Researcher: The target is an IS607 family transposase from Microcystis, possibly a single domain of it: MNARYKPGEFAKKINRSIGTLRIWDKNGKLPAHRLPSGHRYYTEEDYYKALSLEQPQIQKKTVIYARVSSAKQKQDLIRQIEALERFCLARGYIIDEVIEEIGGGLNYTRPQFLRLMAMIENQQIGILVIAFKDRLCRFGFEYFEHFLKSHEGKLIVANTQT

The starting nanobody, numbered sequentially along its chain, is: EVQLVESGGGLVQPGGSLRLSCAASGSSSGFFIYAWYRQAPGKGRELVAGIDNGGNTSYADSVKGRFTISRDNAKNTLYLQMNSLRPEDTAVYYCAFLDFIPGGPRIDFYWGQGTLVTVSS

Structure prediction before any mutation:
């Protein structure tokens, strides 16, 4: 009657990864039981405890990033942001933050771009919206798109060019 | 590790031309960019031009139409052809290699030692 689940079985039961169980064991949120052999197992009581741990804890942001290359293009930056806000409204995206920057698309050390990369690394971005690919960077767009995707974000380019 | 050695700097009159060279050694298996940066006295380092591993180029607005970046893959050498030079182009010019590290948001920058360009009457 008291079922014992292997880590893989228990991960499936709670719809989580084995990696999540390892983290919870390490940080004490859901310690694994151990057999005399040292093998880990979980119980039905652990299942109900794990349900409490699945409460939503973090909402990822929807972020607009807008960029122009020089201060002479400031009106173009304003128009870029307004167009992106309309794009988001039309699709039901609630914008949490607008990040704007004046800087070259080959300047990978520009401050707001670096801040954006840090936010992505910390999994704070669920949706990133930009006007064109070259608004993010001049070269290496696919590198940063992959980086966002690997940190559970989605990149939306409002103006697709074919 | 990538090593970069610039050459070709010097004194030139306004309206003149100069060609900078950057001999590169080492390799990268991923996406990368070669670039020229410059730093005028008392100012920050600014991008001048870039070329990626596919040959695509980009230029700062201040140099468009006057400067041309190119690569010679056989010699592993980066060039900057500078035409219609102006006094405001006076700076130390740096060759740079930007190595885009797989799996992270990390770009490793490699710098040459710089070559001085002086545009003066």
């Amino acid at each position: 009657m008291n079922a014992r689940y292997k880590p893989g079985e228990f991960a499936k039961k709670i719809n989580r990864s084995i990696g999540t169980l390892r983290i919870w064991d390490k940080n004490g949120k859901l310690p694994a039981h151990r057999l005399p052999s040292g093998h880990r197992y979980y119980t039905e009581e652990d299942y109900y405890k794990a349900l409490s741990l699945e409460q939503p804890q973090i909402q990822k942001k929807t972020v607009i990033y807008a960029r122009v290359s020089s201060a002479k293009q400031k009106q173009d930056l304003i128009r870029q942001i307004e167009a992106l806000e309309r794009f988001c409204l039309a699709r039901g995206y609630i914008i949490d933050e607008v990040i704007e920057e004046i800087g070259g698309g080959l300047n990978y050390t520009r401050p707001q771009f670096l801040r954006l990369m840090a936010m992505i690394e910390n999994q704070q971005i669920g949706i990133l919206v930009i006007a064109f690919k070259d608004r993010l960077c001049r070269f290496g767009f696919e590198y940063f798109e992959h980086f966002l995707k690997s940190h559970e974000g989605k990149l939306i380019v409002a103006n697709t060019q074919t | 590790e990538v090593q970069l050695v610039e050459s070709g700097g010097g004194l030139v009159q306004p309206g003149g031309s100069l060609r900078l060279s950057c001999a590169a050694s080492g390799s990268s298996s991923g996406f990368f960019i070669y670039a020229w940066y410059r730093q005028a006295p008392g100012k920050g380092r600014e991008l001048v031009a870039g070329i990626d591993n596919g040959g695509n180029t980009s230029y700062a607005d201040s140099v468009k139409g006057r400067f041309t970046i190119s690569r010679d893959n056989a010699k592993n050498t980066l060039y900057l052809q500078m035409n219609s030079l102006r006094p405001e182009d006076t700076a130390v010019y740096y060759c740079a290699f930007l190595d885009f590290i797989p799996g992270g948001p990390r770009i490793d920058f490699y710098w040459g030692q710089g070559t001085l360009v002086t545009v003066s009457s």

Modeller: Every structure and outcome here is computed rather than measured, with effects on binding inferred from models of the complex.

Researcher: What does I107L, in the binder's CDR3, do?

Modeller: It gives a large predicted loss. Ile107 rests against Tyr108 in a target loop, and with leucine the complex has no reliable placement. The two side chains are equal in size and both hydrophobic, so shape may matter, but the contacts do not reveal the cause. The starting design remains the parent.

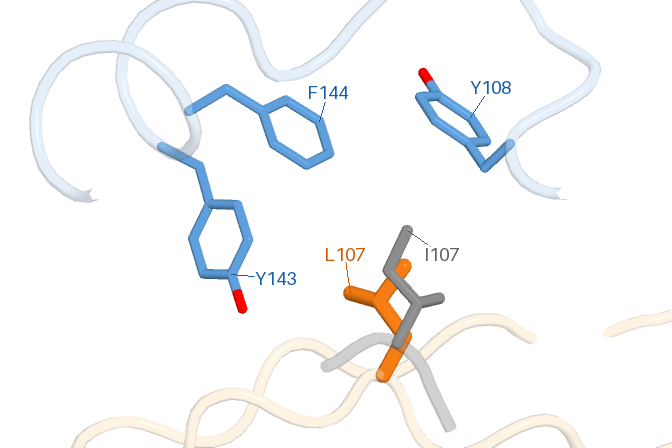
I107L laid onto the parent's pose near target Tyr108, Tyr143 and Phe144, with the old side chain gray, the new one orange and target residues blue. These views use one predicted model apiece and draw its polar contacts as dashes; only those that persist from model to model count as bonds in the text.

Researcher: And G104L, in the same loop?

Modeller: That scores below the parent. The backbone of Gly104 hydrogen-bonds to Tyr143 on a target helix, whereas the leucine design's binding mode is uncertain. Glycine allows backbone angles that other residues resist, so leucine may disturb the turn that presents this bond. Gly104 stays.

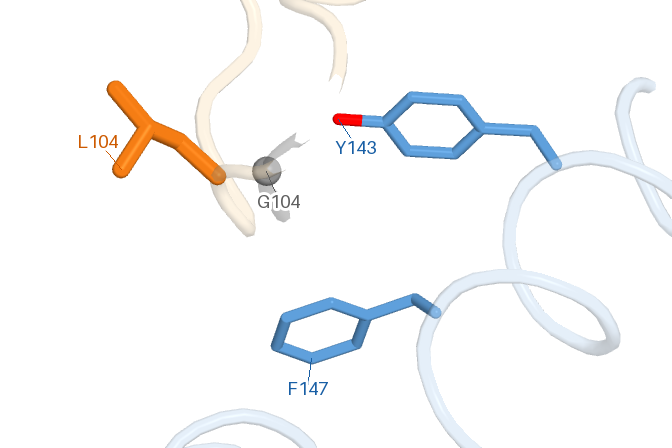
G104L beside target Tyr143 and Phe147.

Researcher: How does F109Q, near the end of CDR3, fare?

Modeller: It comes out ahead in the prediction. Phe109 lies against the target's Thr109, which glutamine only grazes. Less contact does not by itself explain a gain, though a polar side chain may suit the surroundings of this small, polar loop residue better than an aromatic ring. The design with Gln109 becomes the parent.

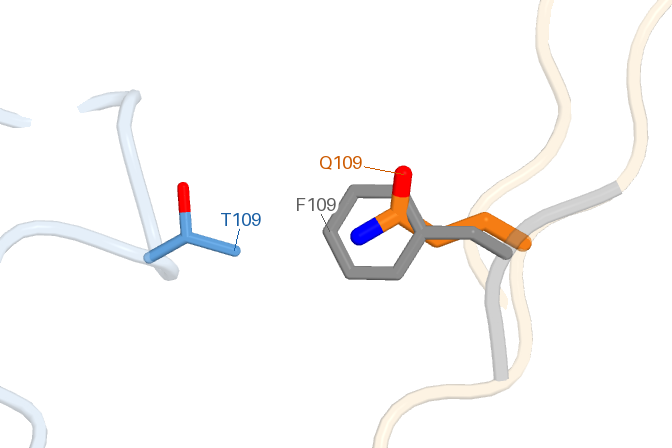
F109Q next to target Thr109.

Researcher: What about N56R, in CDR2?

Modeller: The design scores level with the parent. Asn56 makes only glancing contact with the target's Phe139, while arginine forms a salt bridge with the target's Glu142. Meanwhile, binder Ile33 loses its packing against target Tyr108. The new charge pair may be offset by that loss, or may be worth little in competition with water. The edit is not kept.

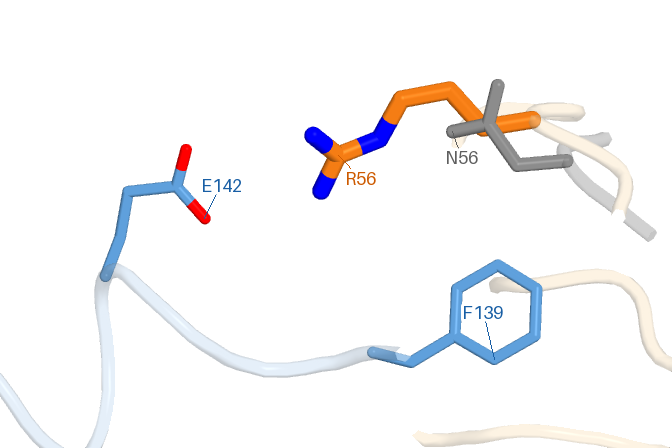
N56R with target Phe139 and Glu142.

Researcher: What happens with P105M, in CDR3?

Modeller: It is predicted to be severely damaging. Pro105 sits against Met117 and Phe147, a hydrophobic patch on the target's helices, and the methionine design cannot be positioned with any certainty. Methionine is hydrophobic too, but proline's ring also restrains the backbone. A long, flexible replacement probably gives up both that restraint and the compact fit, so Pro105 stays.

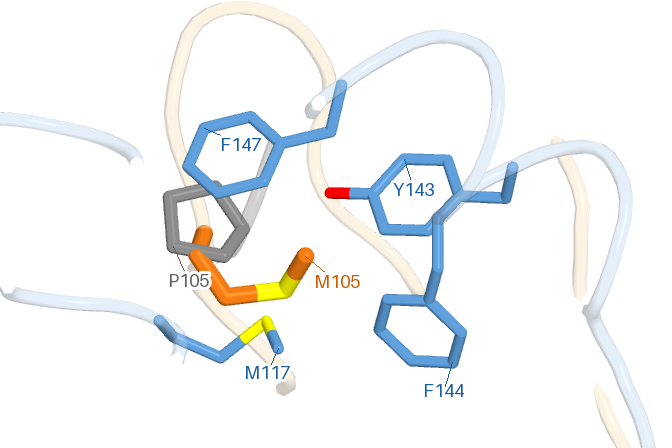
P105M among target Met117, Tyr143, Phe144 and Phe147.

Researcher: And S58P, in CDR2?

Modeller: It falls far behind the parent in the prediction. Ser58 hydrogen-bonds to the target's Arg138 and nestles against both that residue and Phe139. With proline, no dependable arrangement of the complex emerges. Proline lacks a backbone NH and restricts backbone angles, so it could distort the stretch of binder that runs along this target loop. The parent is unchanged.

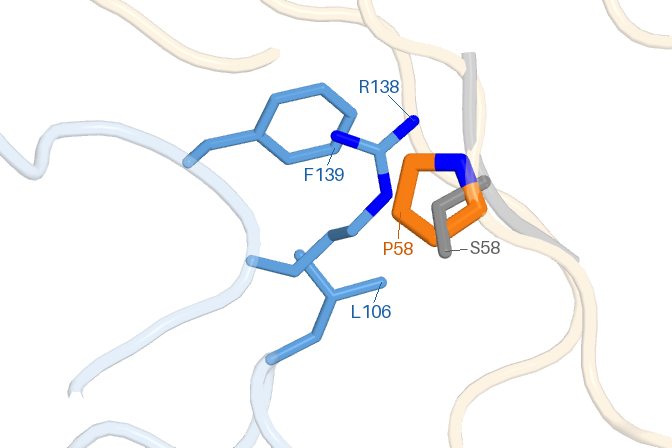
S58P superimposed on the parent's pose near target Leu106, Arg138 and Phe139.

Researcher: What does G50D, at the start of CDR2, do?

Modeller: The result is a large predicted loss. Gly50 just brushes the target's Phe139, and the aspartate design has no trustworthy pose. A carboxylate here would probably be shielded from water near hydrophobic side chains, which is costly without a partner to balance its charge. Aspartate is not carried forward.

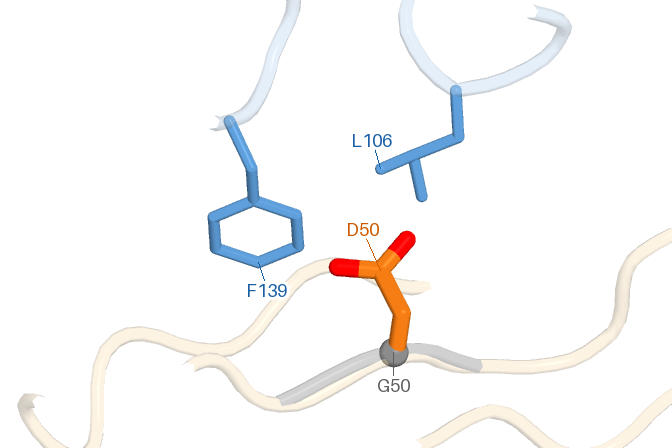
G50D overlaid on the parent's pose beside target Leu106 and Phe139.

Researcher: Back at binder position 58, how does S58A do?

Modeller: It is predicted to be tolerated, with essentially no change. Alanine gives up the hydrogen bond to the target's Arg138 but still fits against Arg138 and Phe139. The serine hydroxyl therefore seems dispensable, which suggests that proline's trouble comes from its ring or its effect on the backbone. With nothing gained, the parent keeps serine.

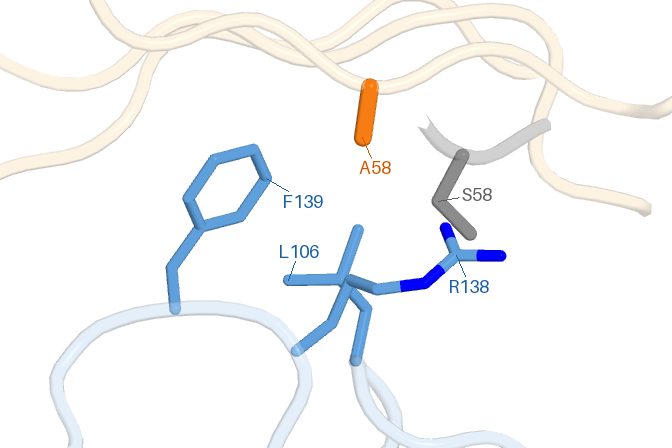
S58A with target Leu106, Arg138 and Phe139.

Researcher: What about D52E, also in CDR2?

Modeller: This design scores above the parent. Aspartate and glutamate both lean on the target's Phe139, so the contacts leave the gain unexplained. Glutamate's extra methylene might offer the ring more nonpolar surface while letting the charge reach toward water. This becomes the parent, carrying F109Q and D52E.

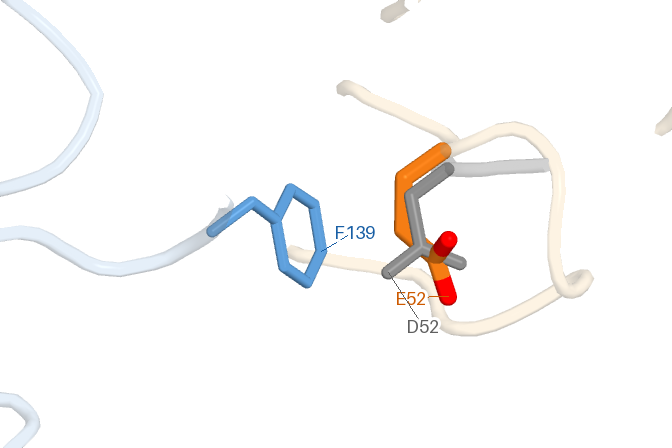
D52E beside target Phe139.

Researcher: How does I107L do on this new parent?

Modeller: It again scores far below. Isoleucine still meets the target's Tyr108, and the leucine design again lacks a credible placement. The same result in both backgrounds suggests a local problem with leucine that the edits at binder positions 52 and 109 do not relieve. Ile107 is retained.

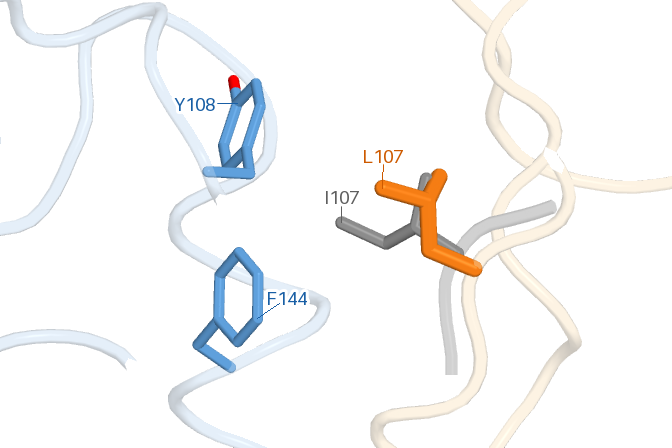
I107L laid onto the parent's pose near target Tyr108 and Phe144.

Researcher: And F100K, in CDR3?

Modeller: That edit is predicted to be highly damaging. Phe100 fits among the target's Tyr108, Tyr143 and Phe144, bridging a loop and a helix, while the lysine design's pose is unresolved. Lysine can pair with aromatic rings, but here it probably cannot replace the broad, flat surface of phenylalanine, and its charge would be costly to bury. Phe100 stays.

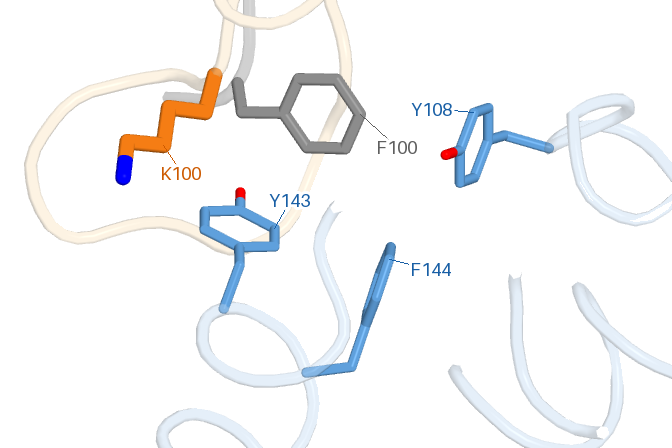
F100K superimposed on the parent's pose among target Tyr108, Tyr143 and Phe144.

Researcher: What does G50W, in CDR2, give?

Modeller: It comes out far behind in the prediction. Where glycine only skims the target's Phe139, tryptophan presses against the target's Leu106 and Arg138. Elsewhere, binder Phe31 gains contact with target Tyr143, and binder Phe100 with target Phe139. However, binder Ile33 loses target Tyr108, and binder Ser58 no longer rests on target Arg138 and Phe139. The bulky ring seems to shift the interface, and the new contacts do not make up for the old fit. The edit is dropped.

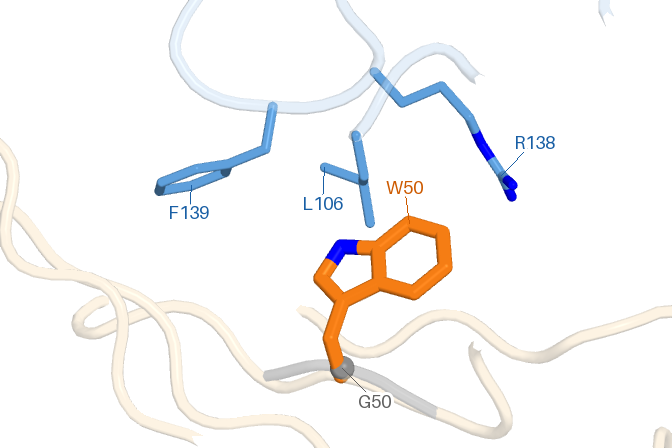
G50W near target Leu106, Arg138 and Phe139, with the parent laid onto the new pose.

Researcher: And G50A, at the same position?

Modeller: That is a predicted gain. Alanine keeps glycine's light contact with the target's Phe139 and also just reaches the target's Leu106. Taken with aspartate and tryptophan, this suggests a small hydrophobic gap that accepts a methyl group but neither a charge nor a large ring. Alanine may also steady the backbone. G50A joins F109Q and D52E in the parent.

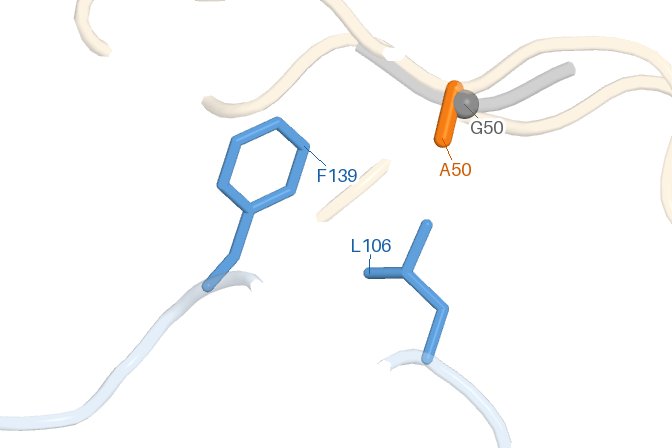
G50A with target Leu106 and Phe139.

Researcher: How does F31L, in CDR1, compare?

Modeller: It scores below the parent. Phe31 covers Phe139 and Gly140 in the target's loop, while leucine leaves both and contacts the target's Tyr143 instead. Glycine has no side chain, so it exposes a stretch of backbone on which a flat ring can lie. Leucine probably cannot match that fit, and phenylalanine is kept.

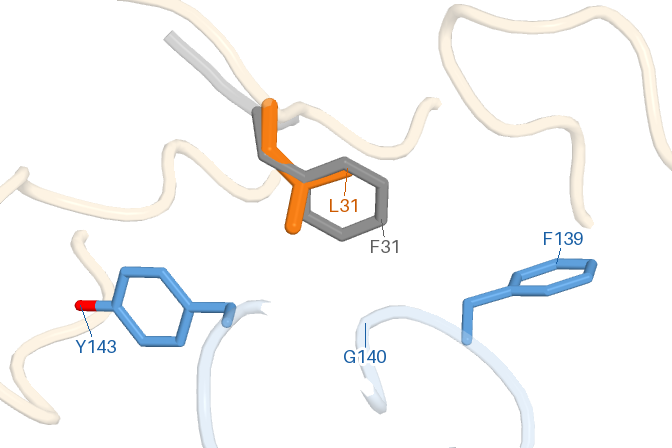
F31L near target Phe139, Gly140 and Tyr143.

Researcher: What about P105I, in CDR3?

Modeller: It brings a predicted loss. Isoleucine keeps proline's contacts with the target's Met117 and Phe147 and adds Tyr143 and Phe144, yet the wider contact does not help. Since methionine also loses at this position, hydrophobicity alone seems insufficient, and proline's control of the loop's shape is a plausible reason. The parent keeps Pro105.

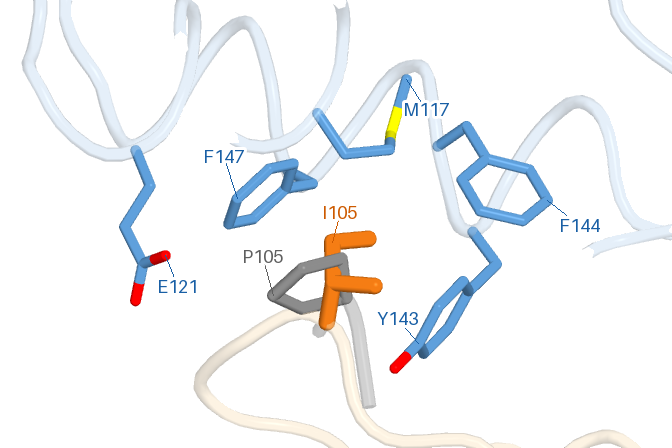
P105I among target Met117, Glu121, Tyr143, Phe144 and Phe147.

Researcher: And I107H, in the same loop?

Modeller: It is predicted to be tolerated, scoring about even with the parent. Like isoleucine, histidine lies against the target's Tyr108. Binder Arg106 gains a salt bridge with target Glu121 and binder Phe31 reaches target Tyr143, while binder Asn56 loses its packing on target Phe139. These changes may cancel out. Given the leucine results, the position seems sensitive to shape without demanding an aliphatic side chain. The edit is not adopted.

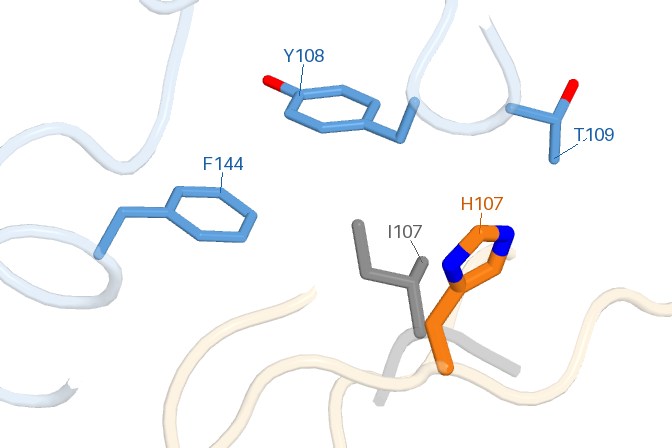
I107H with target Tyr108, Thr109 and Phe144.

Researcher: Which design is best overall?

Modeller: The one carrying G50A, D52E and F109Q scores far above the start, and its interface is predicted with confidence. In it, the hydrogen bond to target Arg138 comes from the backbone of binder Thr57 rather than from Ser58.

Its sequence is: EVQLVESGGGLVQPGGSLRLSCAASGSSSGFFIYAWYRQAPGKGRELVAAIENGGNTSYADSVKGRFTISRDNAKNTLYLQMNSLRPEDTAVYYCAFLDFIPGGPRIDQYWGQGTLVTVSS

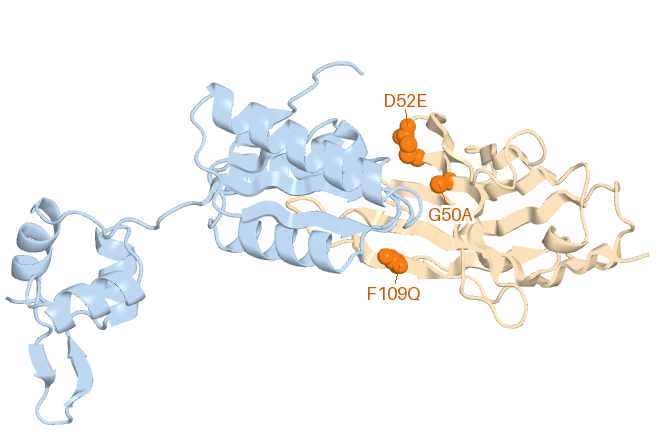
The whole final complex, with the target pale blue, the binder pale orange and side chains that differ from the start as orange spheres.

Researcher: What does this target want from a binder?

Modeller: The predictions favor close coverage of its aromatic and hydrophobic surface. In CDR3, that means an aromatic Phe100 among target Tyr108, Tyr143 and Phe144, and Pro105 against target Met117 and Phe147. Gly104 seems to help shape the loop, and its backbone joins those of Ile101 and Arg106 in hydrogen-bonding to target Tyr143. Leu98 and Ile107 cover target Tyr108, with histidine an acceptable alternative at 107. At binder position 109, glutamine is preferred to phenylalanine.

Around the target's Phe139, the predictions favor a flat ring at binder position 31, alanine at 50, glutamate at 52 and a small serine or alanine at 58. Binder Ile33 and framework Leu47 add hydrophobic contact with target Tyr108 and Leu106 respectively, though neither is tested by an edit.

They disfavor charge or great bulk at binder position 50, proline at 58, lysine at 100, leucine at 31, 104 or 107, and methionine or isoleucine in place of Pro105. Added salt bridges and broader contact bring no predicted benefit in these designs, so the existing fit deserves priority.